User: The target is a HicB-like antitoxin domain-containing protein from Bacteroidales.

Target sequence: MEKIIIVVGASSDSFGAYGENIDCMFGCGDTPEEAIENAIEGLRMAINSWTEEQIPDILKGEYEFDYKYDTQSILKHYLGIFTDPALKRITGINPKQLHHYASGLKKPRETQRKKIETALNRLGGQLASMKLV

Starting minibinder: QFEEFLEKYKENFERMKKFYEKNGDNMSDAERRQLRKGAKQMVQFMLVFLKNYEPDEDSEEFYEFLEELLKFLEELEQ

The two are predicted to dock like this:
């Protein structure tokens, strides 16, 4: 089964979603869910315009959607929220390197992407489980 | 129907414009690239419909939308 990867970009109050492994798939919305729905609709519209020869092979069999966030977009967002020392404590990664990833000067390899992902998910879990007094 | 299809394209275009206006320089390289490709695909859709559809010359709304798309695409290419 083929996986079509939908990538979401985070912003303060607007979201974009696009296909990583398929072109002509872009949607926007006020929530990640809305952006994804609109990106899928964009794909349906593209399919309706293609001849059978133009349809990408990934779409000709059974497929499902998988969802990821755009690392560069996420880093651009959080570099505007957290101080560099805080980012170092949260991720364990040199802030200079994180700034290189955010600017697009460098692209993180899979191991670095997973390190960032793990750190952010851990923080999110801590935040979600808090009860204050 | 073609009218319903065109309306969905207009809605998508307006959302793309709003996203670009709000995020501009803060868009990732991939987001900018994919937004540009999406705009190009919308132009290609319009051209395909023109090719397969023999519209009345009074289809001003369609041509106005296409012109707006082309202007937006030109802006994204800068």

Expert: All structures and binding effects here are model predictions, so experiments might show something different.

User: The first variant makes the binder replacements N26D, D29W and L35F. N26 grazes target K76, D29 has a backbone hydrogen bond with target Q72, and L35 rests on target F26. How does it fare?

Expert: It ranks worse, so the starting design remains the current lead. The model cannot place this variant reliably, which leaves no contacts to explain the result.

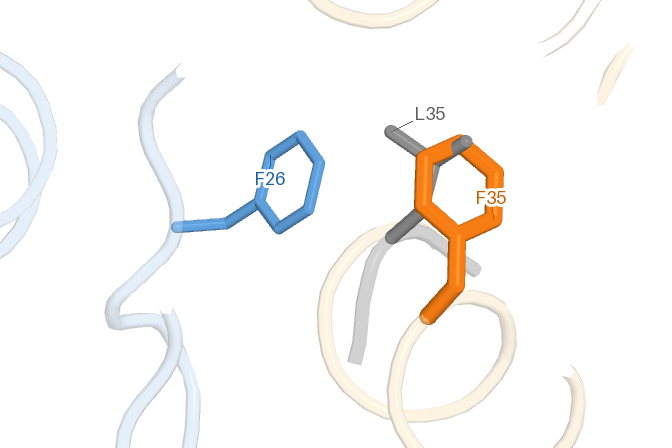
L35F beside target F26, with the old side chain gray, the new one orange and target residues blue. Here and below, any dashes link polar atoms that lie close in one sampled model; only those that persist from model to model count as bonds in the text.

User: What about K8V, N12D and F45V? K8 forms a salt bridge with target E41, N12 brushes target F26, and F45 lies against target A46 and S49.

Expert: The ranking is about the same, and the current lead stays. The binder shifts: V8 meets target M45, D12 skims target F26, G27 and C28, and V45 touches target C24, A46 and W50. A new salt bridge from binder E31 to target K76 may offset the lost one.

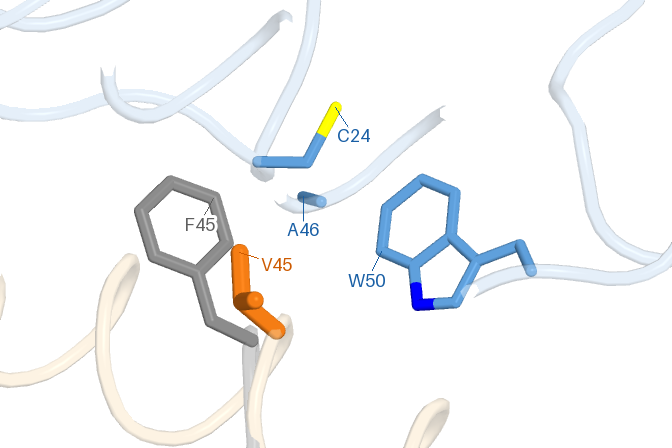
F45V with target C24, A46 and W50.

User: And Y9H alone? Y9, in the first helix, leans on target M45.

Expert: It comes out behind in the prediction and is dropped. No dependable pose emerges. The smaller, more polar histidine may cover the methionine less well in this setting.

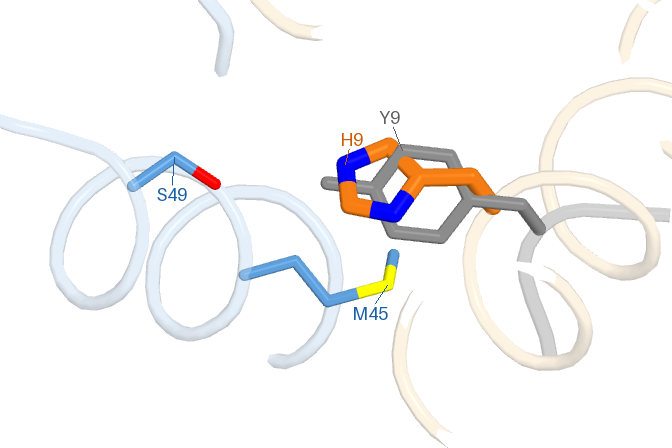
Y9H near target M45 and S49.

User: Next are N23Q, K37H and F45W. N23 hydrogen-bonds to target S11, K37 pairs with target D23, and F45 contacts target A46 and S49.

Expert: This set is expected to hurt and is not kept. Its placement is uncertain, so the cause is unclear, though a mostly neutral histidine would poorly replace lysine's charge.

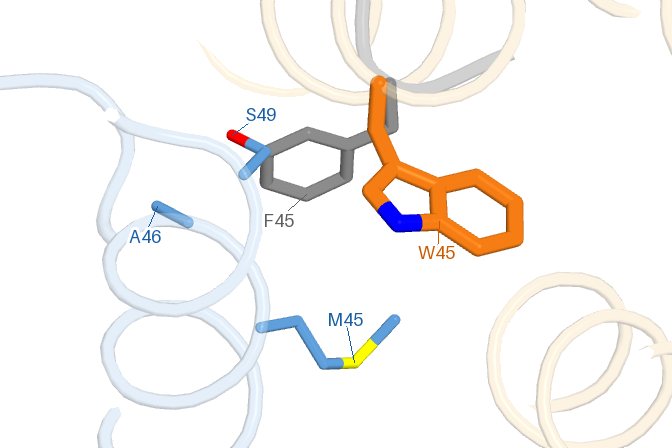
F45W with target M45, A46 and S49.

User: Suppose Y9H comes with Q34K and G38A. Y9 touches target M45, Q34 in the second helix touches target Y18, and G38 has no steady partner.

Expert: That ranks far better and becomes the current lead. K34 lies along target Y18, E20 and F26, hydrogen-bonds to the backbone of E20 and forms a salt bridge with target D23. A38 meets target F26, while H9 only grazes target S49.

Lysine suits this site, offering a greasy stem to the rings and a positive tip to the acidic loop. Alanine also favors a helix more than glycine does. Since Y9H alone ranks worse, the gain probably comes from Q34K, G38A or both.

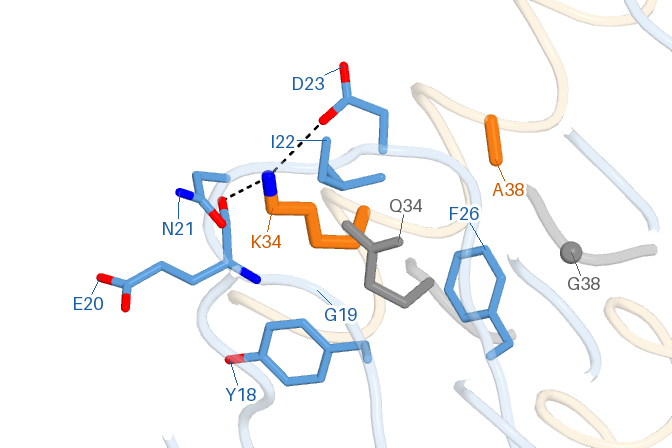
Q34K and G38A with target Y18, E20, D23 and F26.

User: On that design, what do K8E, N12H and N26S do? K8 now touches target N48 and S49 and bonds to the N48 backbone. N12 hydrogen-bonds to target S49, and N26 brushes target S12 and K76.

Expert: They are predicted to stabilize the complex, and all enter the current lead. E8 forms a salt bridge with target R44 and touches target M45, although it sits near the like charge of target E41. H12 contacts target M45 and hydrogen-bonds to the backbone of target F26, while S26 bonds to target S11. These polar links may seat the first helix better, but no single replacement can be credited.

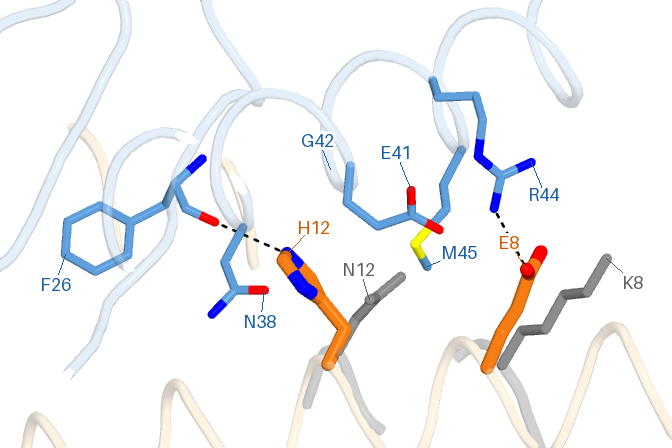
K8E and N12H with target F26, E41, R44 and M45.

User: How about E31Q, K37L and F45L? E31 rests on target Y18 near the negative target D70, K37 has its salt bridge to target D23, and F45 covers target A46, S49 and W50.

Expert: The variant ranks worse and is set aside. Q31 touches target G9 and Y18 and bonds to the backbone of target G16. L37 still meets target D23 but cannot pair with its charge, and L45 retains only target S49. Those losses plausibly outweigh any relief of repulsion.

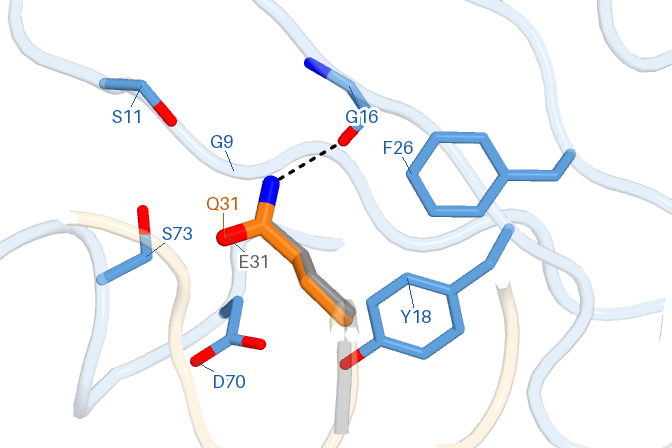
E31Q with target G9, G16, Y18 and D70.

User: And Q41T by itself? Q41 sits against target C24.

Expert: The prediction is essentially unchanged, and so is the current lead. T41 touches the same cysteine, suggesting that glutamine's extra reach adds little.

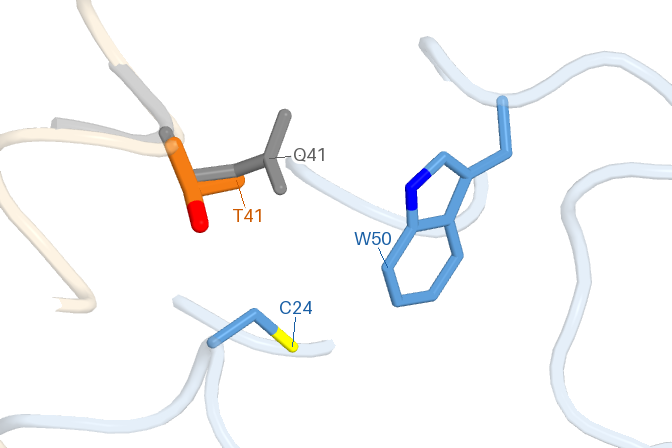
Q41T with target C24 and W50.

User: What happens with R15M? R15, in the first helix, contacts target N38.

Expert: It comes out ahead in the prediction and joins the current lead. M15 keeps target N38 and adds target G27 and C28. Arginine has no salt bridge to lose here, and a flexible, nonpolar methionine probably fits this uncharged patch with less cost for shedding water.

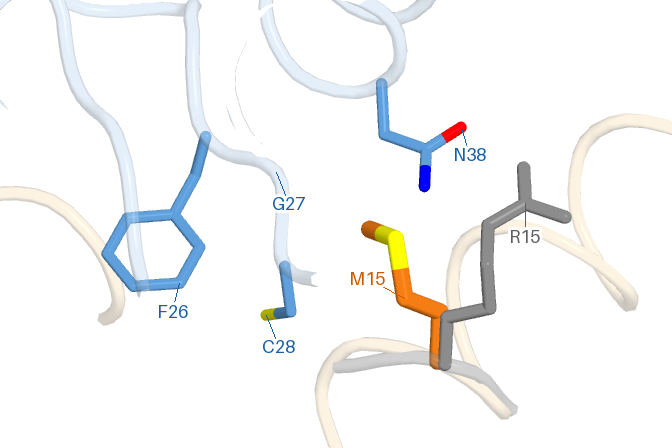
R15M with target G27, C28 and N38.

User: Now take N23L, E31R and Q41S. N23 hydrogen-bonds to target S11 and S14, E31 lies on target Y18 near D70, and Q41 grazes target C24 and W50.

Expert: The variant falls far behind in the prediction, so M15's design stays the current lead. R31 gains a salt bridge with target D70 and S41 touches target C24, but L23 only skims target A10 and S11. The binder shifts, and its H12 loses the bond to target F26. Leucine cannot hydrogen-bond to the serines, which may cost more than the new charge pair returns.

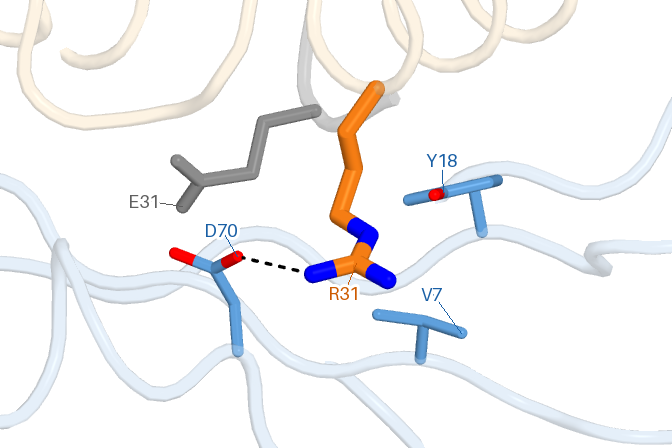
E31R with target V7, Y18 and D70.

User: What of E8L, H12N and F45Y? E8 pairs with target R44, H12 bonds to the target F26 backbone, and both touch target M45. F45 covers target A46, S49 and W50.

Expert: They are expected to hurt badly and are discarded. L8 moves to target N48 and S49, N12 touches target A46, and Y45 hydrogen-bonds to target W50 and reaches Q54. Losing the first helix's salt bridge, backbone bond and hold on target M45 is a likely cause.

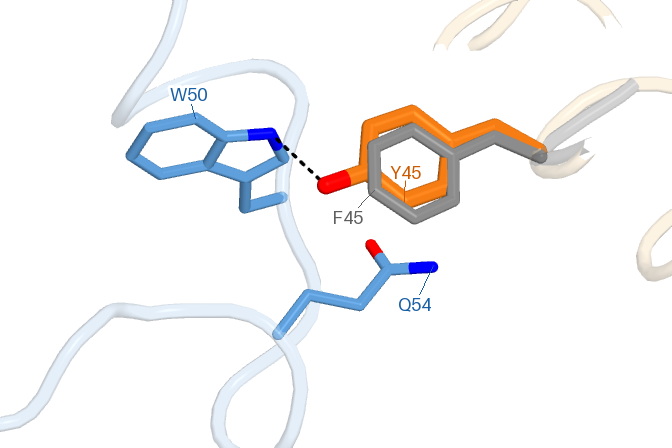
F45Y with target W50 and Q54.

User: Consider F19M, S28D and A38L. F19 lies across target F15, G16, F26 and C28. S28, in the loop, hydrogen-bonds to target D70 and touches target Q72 and S73. A38 brushes target D23 and F26.

Expert: This ranks far worse and is not adopted. With no trustworthy pose, I can only suggest reasons: a flat ring disappears, an acid faces target D70, and leucine may crowd alanine's spot.

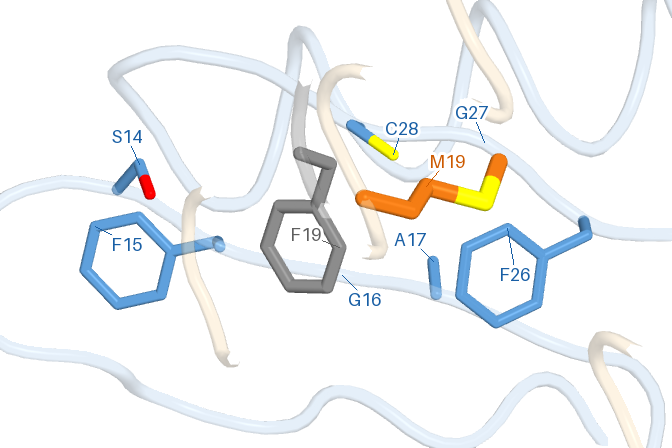
F19M with target F15, G16, F26 and C28.

User: And E31M, Q41S and F45I? E31 contacts target Y18, Q41 lightly meets target C24 and W50, and F45 rests on target A46, S49 and W50.

Expert: The combination is predicted to destabilize the complex, so the current lead holds. M31 spreads over target G9, G16, Y18 and F26, and S41 touches target C24. However, I45 misses target W50, and binder K37 loses its salt bridge to target D23. The added nonpolar contact apparently fails to compensate.

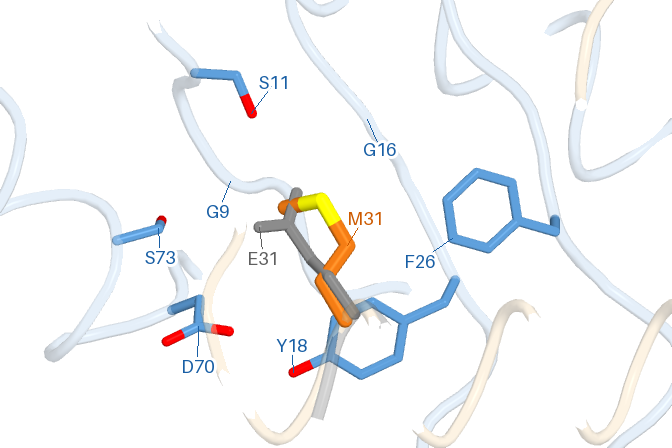
E31M with target G9, G16, Y18 and F26.

User: How do F5A, H12I and A38L fare? F5 grazes target S49, H12 engages target M45 and the F26 backbone, and A38 skims target D23 and F26.

Expert: They come out far behind in the prediction and are dropped. The model finds no convincing placement. Isoleucine cannot make histidine's hydrogen bond, and A38L is again a suspect, though it is never tested alone.

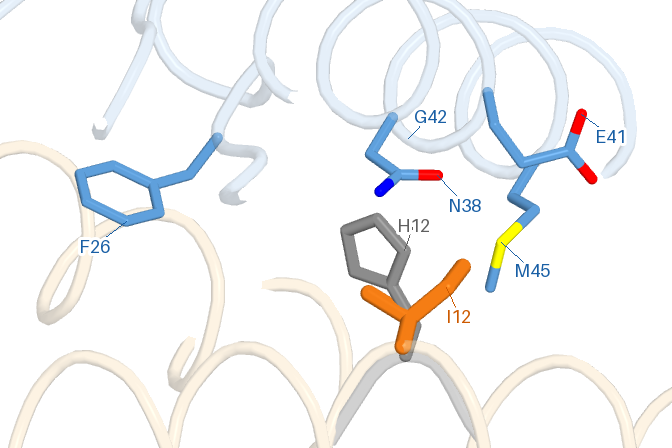
H12I with target F26, G42 and M45.

User: What about just F19L, at the residue covering target F15, G16, F26 and C28?

Expert: It is expected to hurt greatly, so F19 stays. This replacement alone leaves the pose unreliable. Glycine exposes the target's strand, and a broad, flat ring probably covers it in a way that branched leucine cannot. That also fits the variant containing F19M.

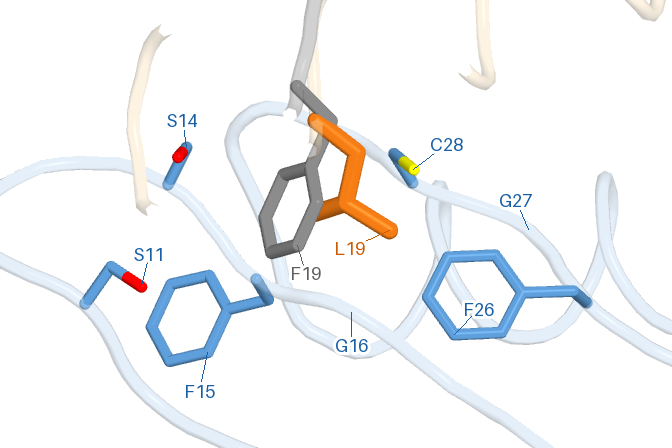
F19L with target F15, G16, F26 and C28.

User: Then E31N, K34E and L35Y? E31 touches target Y18, and L35 touches target F26. K34 lies on target Y18 and E20, bonds to the target G19 and E20 backbone, and pairs with target D23.

Expert: These rank far worse and are left out. N31 hydrogen-bonds to target D70, and Y35 bonds to the target G16 backbone while covering target G16, A17, Y18 and F26. E34 keeps only target Y18. Reversing the charge beside an acidic loop is a plausible cause, though binder S28 also loses its bond to target D70.

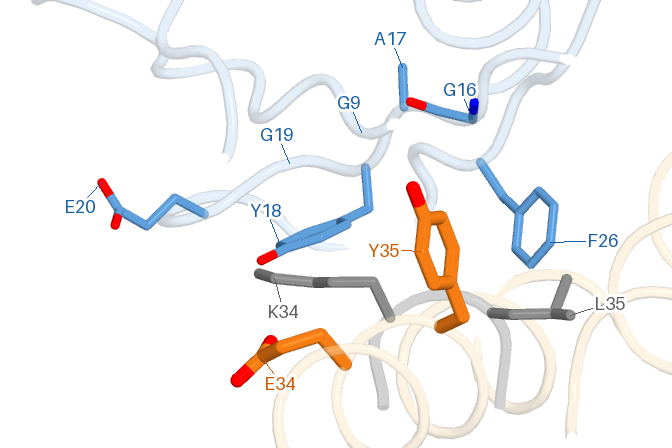
L35Y and K34E with target G16, Y18, E20 and F26.

User: What do A30M, S59Q and L73I do? A30 touches target Y18, while S59 and L73, in the third helix, have no steady target contact.

Expert: They make little predicted difference and are not carried forward. M30 still meets target Y18, and Q59 and I73 stay off the interface, which probably explains the tie.

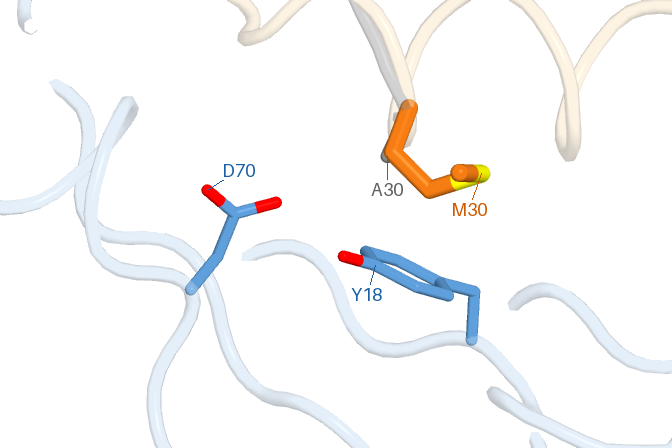
A30M with target Y18 and D70.

User: Which design is best overall, and what does this target want?

Expert: The best carries K8E, Y9H, N12H, R15M, N26S, Q34K and G38A. It ranks far better than the start, with a confidently predicted interface.

Final sequence: QFEEFLEEHKEHFEMMKKFYEKNGDSMSDAERRKLRKAAKQMVQFMLVFLKNYEPDEDSEEFYEFLEELLKFLEELEQ

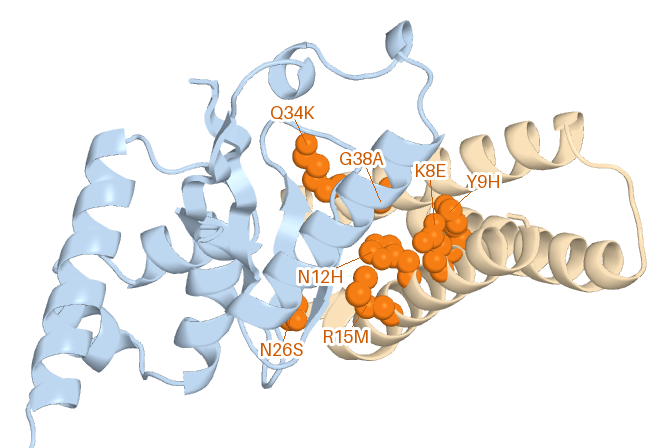
The final complex, with the target pale blue, the binder pale orange and side chains that differ from the start as orange spheres.

The predictions favor nonpolar cover over the target's strands around G16, F26 and C28. Single replacements give the clearest evidence: phenylalanine over leucine at binder position 19, and methionine over arginine at 15. Binder M16 and L35 also rest on target F26.

Around that patch, they favor matched polar partners, though this evidence comes from combined replacements. Lysines at binder 34 and 37 face target D23, E8 pairs with target R44, and H12 bonds to the target F26 backbone. Binder N23 and S26 hydrogen-bond to target S11, and binder S28 to target D70. Small alanine appears to suit position 38, and phenylalanine suits 45, while position 41 tolerates threonine.

The predictions argue against removing the ring at binder 19 and, less directly, against an acid at 28 or 34, leucine at 38, or nonpolar residues at 12 and 23. Every variant replacing binder E31 also ranks worse despite new contacts there, so a local gain needs weighing against what the rest of the interface loses.